Point mutations in a minibinder against a bacterial superoxide dismutase

The binder covers a largely helical surface of the superoxide dismutase, together with the loops that adjoin it. Alanine, valine, leucine and methionine side chains form a nonpolar strip along this surface, with polar and charged residues around it.

Target sequence: MKKPAFLSILWVIAATGTLWAAMPRADAHCQIPCGIYDDPVRFTQLEEHIATIEKSMKQIIDLADEAEHANQLVRWVMNKEDHAGQFADIVTAYFLQQRIKPAAKDDDMYNDYIEHVTLCHKMLVTVMKAKQTTDLAHCETLRALVAEFRETYFHEH

Starting binder, 64 residues: SIYDMGLAELVKYMLEKGKPDIEDARKVLKVLYKRYNNGDDISDEERAEVKEAIELLEDFLEGQ

Predicted complex (target, then binder):
Amino acid sequence: MKKPAFLSILWVIAATGTLWAAMPRADAHCQIPCGIYDDPVRFTQLEEHIATIEKSMKQIIDLADEAEHANQLVRWVMNKEDHAGQFADIVTAYFLQQRIKPAAKDDDMYNDYIEHVTLCHKMLVTVMKAKQTTDLAHCETLRALVAEFRETYFHEH
Amino acid sequence: SIYDMGLAELVKYMLEKGKPDIEDARKVLKVLYKRYNNGDDISDEERAEVKEAIELLEDFLEGQ
């Protein structure tokens, strides 16, 4: 008689079913993509570039009347321009070229596509202004744009 | 390394690598005029290097 093995099978099935019923189910918006891409790292890099641009601006302002610190002033100018370039490279080469897919006007994703491209264009114009000046307000604008882009980007991806 | 460059070499490198914005170039130039003219007890060699850096930036700005 195999009654003990039959009871063991029923116990295993009941335990398995209980575990499956207890697991939370994510909707489609909560599923994390199995990414070859590391999108959160790119947003962290954008934020770090803004911080470095801002620090460089402050150093340029502080050193602008310091005759004995000319070499350091030149290095901060180069650092600001380098990090503004790296910010722009992420927006163009990673997001615009690889992550933001074109959508036709009759595509359900059209409005999101246009919003993403518009935010990327605003970020590129603003980082160009940050490269061109020491106006710290451009860094605040960049932070707001990155935050808005992050919000709209992760609601779709 | 840019930390090993003298001032004139560093300015030349900056102008060749990334061509600085006009506003930033003028800020550097203002500091270099101050260093050249007002003296912080720099050597003749340092003064000549500052003069070379000034000339590089003046030429760059004239071309803008």

All structures and effects on binding described here are computed estimates, plausible but not measured. Each variant carries one mutation in the binder and is compared with the reference, the best design up to that point. The starting binder is the first reference.

(1) Asp24Asn gives a higher predicted affinity. In the binder's second helix, Asp24 packs against target Val77 and forms a salt bridge with Lys80, but also lies near the negative charge of Glu81. Asparagine keeps the packing, gives up the salt bridge, and hydrogen-bonds to target Glu81 and the backbone of Lys131. Elsewhere, binder Asp21 gains a salt bridge with target Lys131 while coming near the charge of Glu81, and binder Val31 loses contact with target Ala67. Replacing a repulsion with hydrogen bonds probably outweighs the losses. This variant becomes the reference.

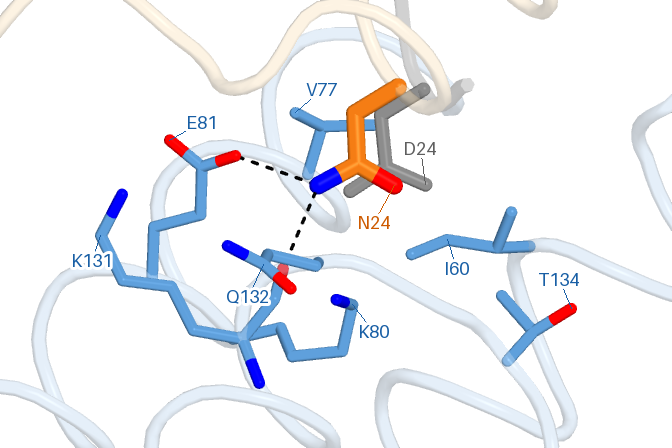
Asp24Asn with target Val77, Lys80, Glu81 and Lys131, showing the old side chain in gray, the new one in orange and target residues in blue. Here and below, any dashes link polar atoms that lie close in one sampled model; the text counts only contacts that most of the models share.

(2) With Leu10Ala, the modelled interaction gets much weaker. Leu10, in the first helix, rests against target Asn71, Val74 and Arg75. The variant cannot be placed reliably on the target, so its contacts are unknown. A methyl group is presumably too small to fill the space that leucine occupies, and the reference keeps Leu10.

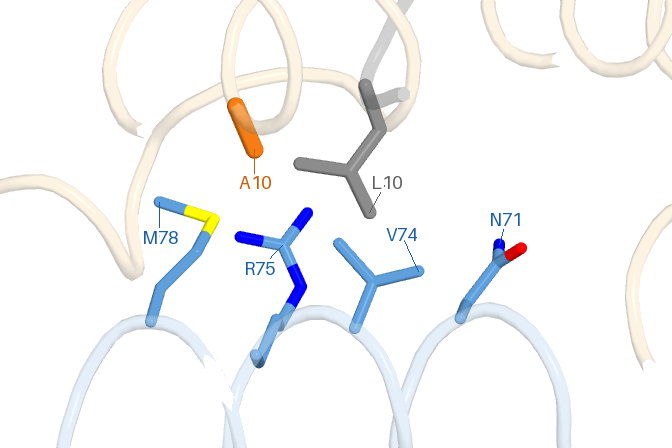
Leu10Ala with target Asn71, Val74, Arg75 and Met78.

(3) Predicted affinity is far lower for Ala25Leu, which is not carried forward. Neither side chain makes a persistent contact with the target from this position in the second helix, so the contacts do not explain the result. The larger residue may disturb the binder's own packing.

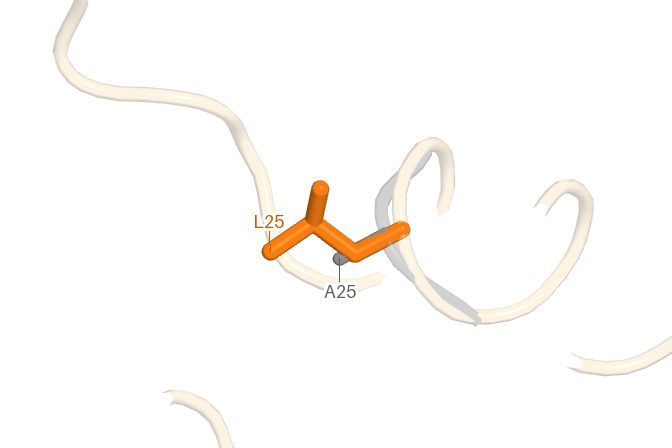
Ala25Leu, with the old binder superposed on the new pose and no target residue near enough to draw.

(4) Arg35Val makes the modelled interaction much weaker and is discarded. Arginine and valine both touch target Ala67 from the second helix, leaving no lost contact to account for the drop. One possibility is that valine, which branches close to the backbone and favors helices less, unsettles this part of the binder.

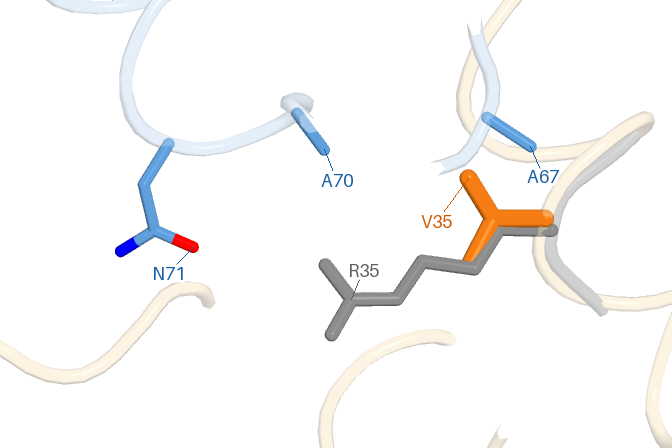
Arg35Val with target Ala67, Ala70 and Asn71.

(5) For Asn24Arg, predicted affinity is much lower. Asn24 packs on target Val77 and hydrogen-bonds to Glu81 and the Lys131 backbone, whereas the arginine variant has no dependable bound arrangement. Arginine could in principle pair with Glu81, but it is long and would bring positive charge toward target Lys80 and Lys131. The site seems better suited to a short, neutral amide, and Asn24 stays.

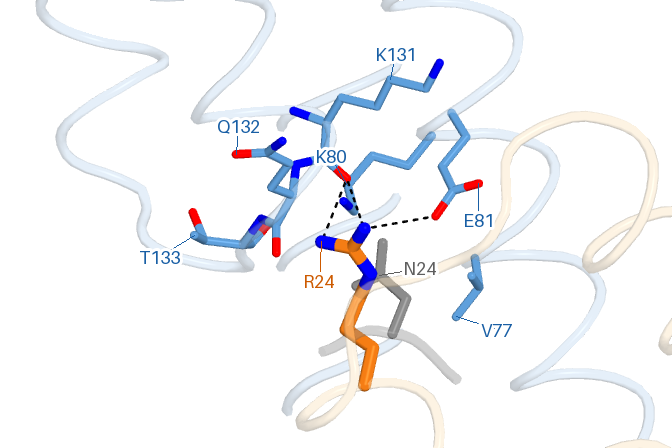
Asn24Arg with target Val77, Lys80, Glu81 and Lys131.

(6) The modelled interaction gets far weaker with Leu10His. Histidine still touches target Arg75 but loses leucine's contacts with Asn71 and Val74. Binder Tyr3 also leaves target Arg75, and the salt bridges from binder Asp21 and Lys30 to target Lys131 and Asp65 disappear. Together with the alanine variant, this suggests that position 10 needs both bulk and a nonpolar surface to seat the binder. Leucine is retained.

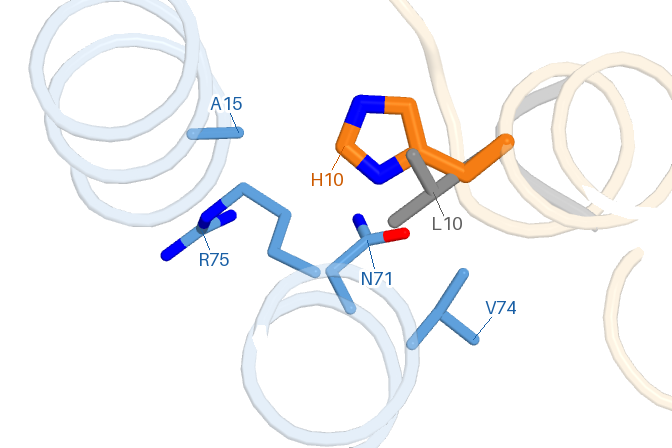
Leu10His with target Asn71, Val74 and Arg75, the old binder superposed on the new pose.

(7) Val31Phe has a lower predicted affinity and is set aside. From the second helix, valine fits against target Ala64, Ala70 and Leu73. The phenyl ring keeps these neighbors and extends to target Leu63, Glu66, Ala67 and His69, but the salt bridge between binder Lys30 and target Asp65 is lost. The ring may be too large to let the helix settle, in which case the added contact comes at the expense of fit.

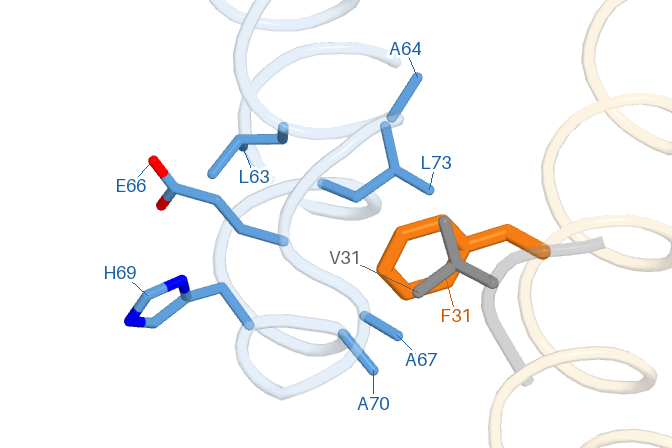
Val31Phe with target Leu63, Ala64, Glu66, Ala67, His69, Ala70 and Leu73.

(8) On introducing Val28Trp, the modelled interaction gets much weaker. Val28 lies one helical turn from Val31 and packs against target Leu73 and Val74. With tryptophan, the position of the binder on the target is uncertain. The indole ring probably finds no room where the helices meet, and the reference keeps valine.

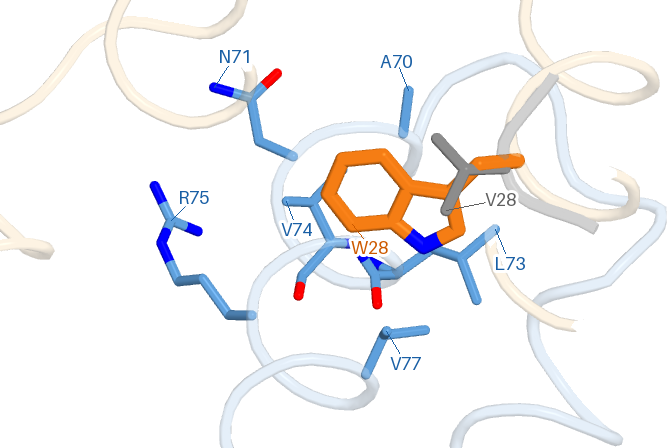
Val28Trp, superposed on the earlier design's pose, with target Leu73, Val74 and Val77.

(9) Predicted affinity is lower with Leu7Gln, so the reference is unchanged. Leu7, in the first helix, packs against target Ala70 and Asn71. Glutamine preserves this packing and adds hydrogen bonds to the side chain and backbone of Asn71. The contacts alone do not explain the decline, although the bonds may fail to repay the cost of ordering a flexible side chain and stripping water from it.

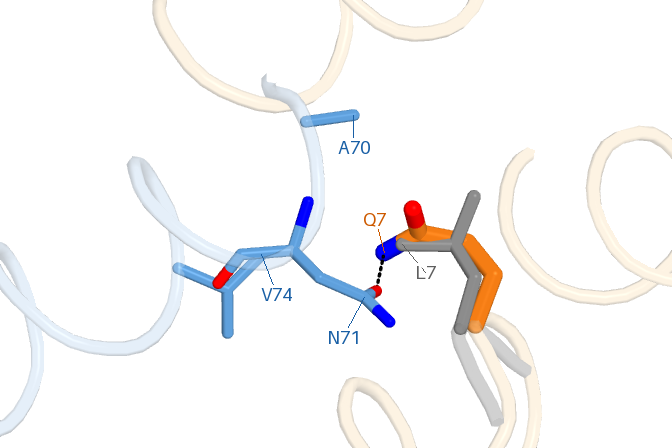
Leu7Gln with target Ala70, Asn71 and Val74.

(10) Leu7Thr makes the modelled interaction stronger. Threonine gives up leucine's packing on target Ala70 and Asn71 and forms a hydrogen bond to Asn71. Since glutamine also bonds to Asn71, polarity alone is unlikely to be the reason. A short side chain may supply the bond with less crowding and less loss of freedom. The new reference carries Asp24Asn/Leu7Thr.

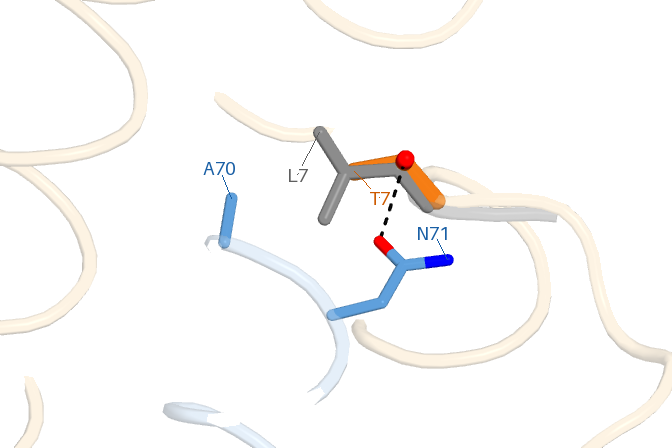
Leu7Thr with target Ala70 and Asn71.

(11) Lys34Tyr yields a lower predicted affinity and is not kept. In the current reference, Lys34 reaches from the second helix to form a salt bridge with Asp65 in a target loop. Tyrosine instead lies against target Ala67. Contact with so small a side chain appears to be a poor exchange for the charge pair.

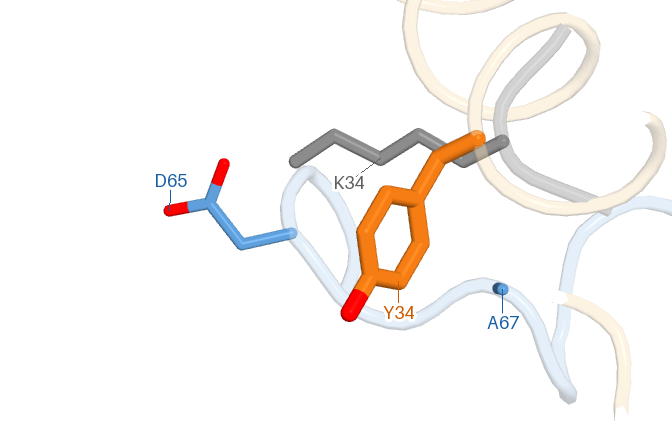
Lys34Tyr with target Asp65 and Ala67.

(12) With Lys27Phe, predicted affinity is far lower. Lys27, also in the second helix, hydrogen-bonds to target Thr134, whereas phenylalanine packs against target Ile60, Ala64 and Leu73. At the same time, binder Val28 loses target Leu73, binder Val31 loses target Ala64, and the salt bridge from binder Lys30 to target Asp65 breaks. The ring seems to gain its contacts by displacing those of its neighbors. Lysine remains.

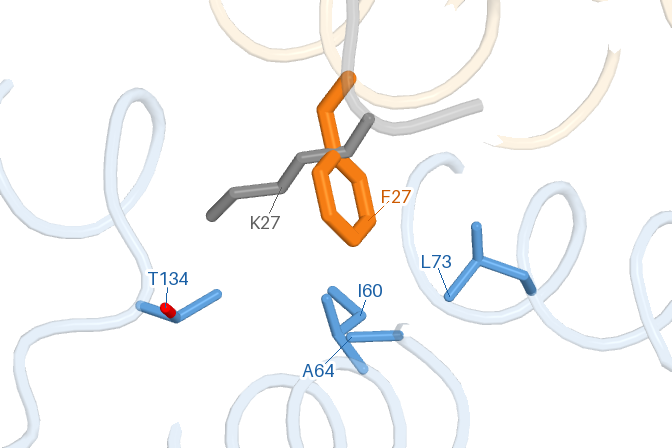
Lys27Phe with target Ile60, Ala64, Leu73 and Thr134.

(13) Glu9Lys leaves the modelled interaction essentially unchanged. Neither residue has a lasting contact with the target from this position in the first helix, which probably explains why reversing the charge is tolerated. The reference keeps Glu9.

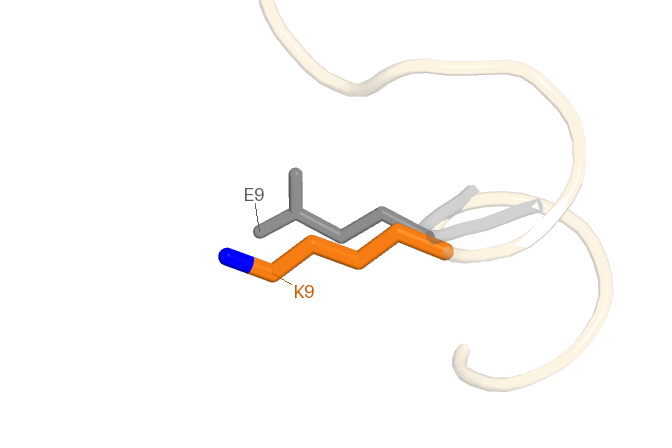
Glu9Lys, with no target residue close enough to be shown.

(14) The modelled interaction gets much weaker with Asp21Pro, which is dropped. Asp21 sits in the loop between the first and second helices. Its backbone hydrogen-bonds to target Glu81, while its side chain lies near that residue's negative charge, pairs with Lys131 and touches Gln132. Proline packs against these same target residues but makes neither the salt bridge nor the backbone bond. Lacking an amide hydrogen, it cannot donate such a bond, and its ring may also distort the loop.

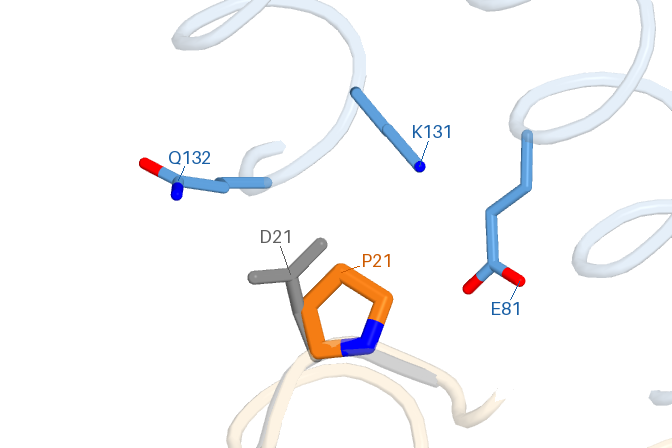
Asp21Pro with target Glu81, Lys131 and Gln132, the old binder superposed on the new pose.

(15) Predicted affinity is higher with Asp21Gln. Like proline, glutamine packs against target Glu81, Lys131 and Gln132 and removes both the repulsion and the salt bridge. Unlike proline, it preserves the backbone hydrogen bond to Glu81. The comparison suggests that this bond, or the loop shape that permits it, matters more than the salt bridge, and that a neutral side chain suits the site. The mutation joins the reference.

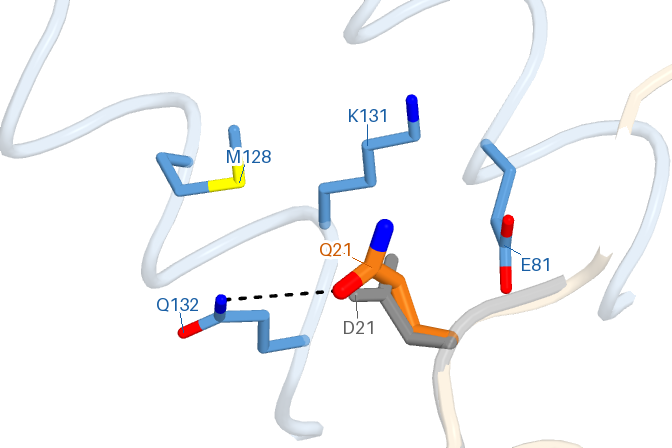
Asp21Gln with target Glu81, Met128, Lys131 and Gln132.

(16) Ile2Asn gives a weaker modelled interaction and is not adopted. Near the binder's N terminus, Ile2 packs against target Arg75 and hydrogen-bonds to it through the backbone. Asparagine keeps the bond but loses the packing, and a new contact between binder Arg35 and target Glu68 does not appear to compensate. Isoleucine probably helps by covering the nonpolar stem of Arg75.

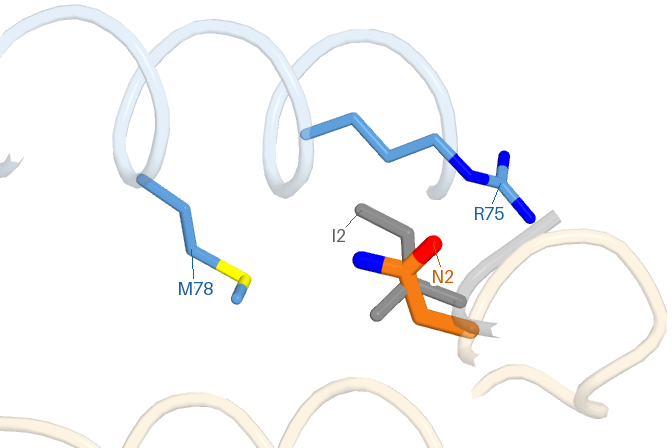
Ile2Asn with target Arg75 and Met78.

(17) For Arg35Gln, predicted affinity is about the same, and the reference keeps arginine. Glutamine maintains the contact with target Ala67, and binder Leu32 gains one with target Ala70. Positive charge thus seems dispensable here. Given the valine result, the position may prefer a long side chain that sits well in a helix.

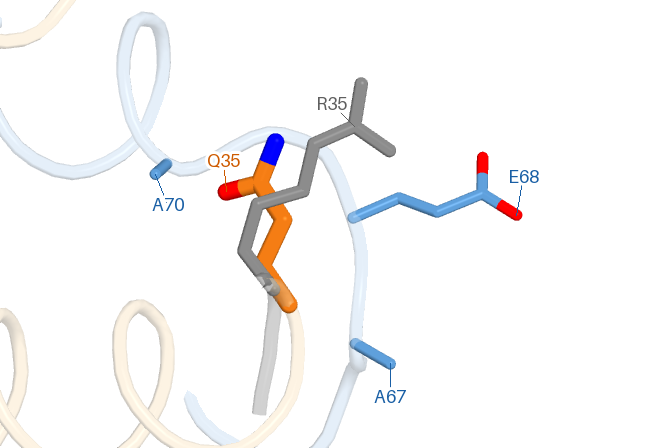
Arg35Gln with target Ala67, Glu68 and Ala70.

The best design overall is Leu7Thr/Asp21Gln/Asp24Asn. Its predicted affinity is much higher than that of the starting binder, and its interface is modelled with confidence.

Final binder: SIYDMGTAELVKYMLEKGKPQIENARKVLKVLYKRYNNGDDISDEERAEVKEAIELLEDFLEGQ

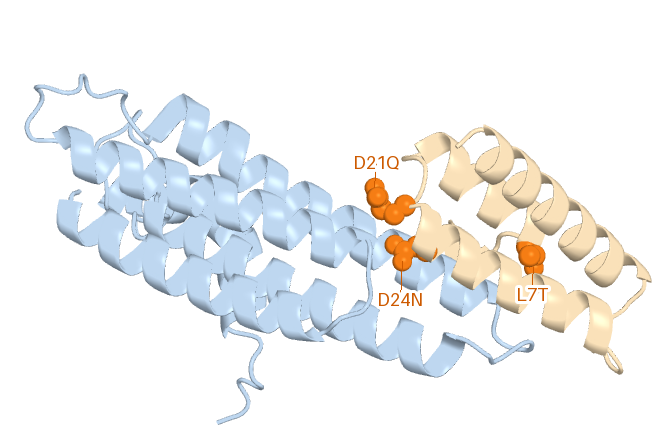
The whole final complex, with the target in pale blue, the binder in pale orange and the side chains that differ from the start as orange spheres.

Against this target, the predictions favor a closely fitted nonpolar center: binder Leu10 on target Asn71, Val74 and Arg75, and compact valines at binder positions 28 and 31 against target Ala64, Ala70, Leu73 and Val74. Binder Ile2 adds useful packing on target Arg75. Binder Tyr13 and Met14 cover target Met78, although neither is varied here.

Around this center, they favor neutral amides at binder positions 21 and 24 beside target Glu81, with the backbone hydrogen bond from position 21 intact. They also favor a small hydroxyl side chain at position 7 facing target Asn71, and lysine at position 34 near target Asp65. The choices they disfavor are aromatic rings at binder positions 27, 28, 31 and 34, a small or polar residue at 10, acidic residues at 21 and 24, proline at 21, arginine at 24, leucine at 25 and valine at 35. Additional contacts alone do not ensure a higher predicted affinity, particularly when a bulky side chain makes them at the expense of its neighbors.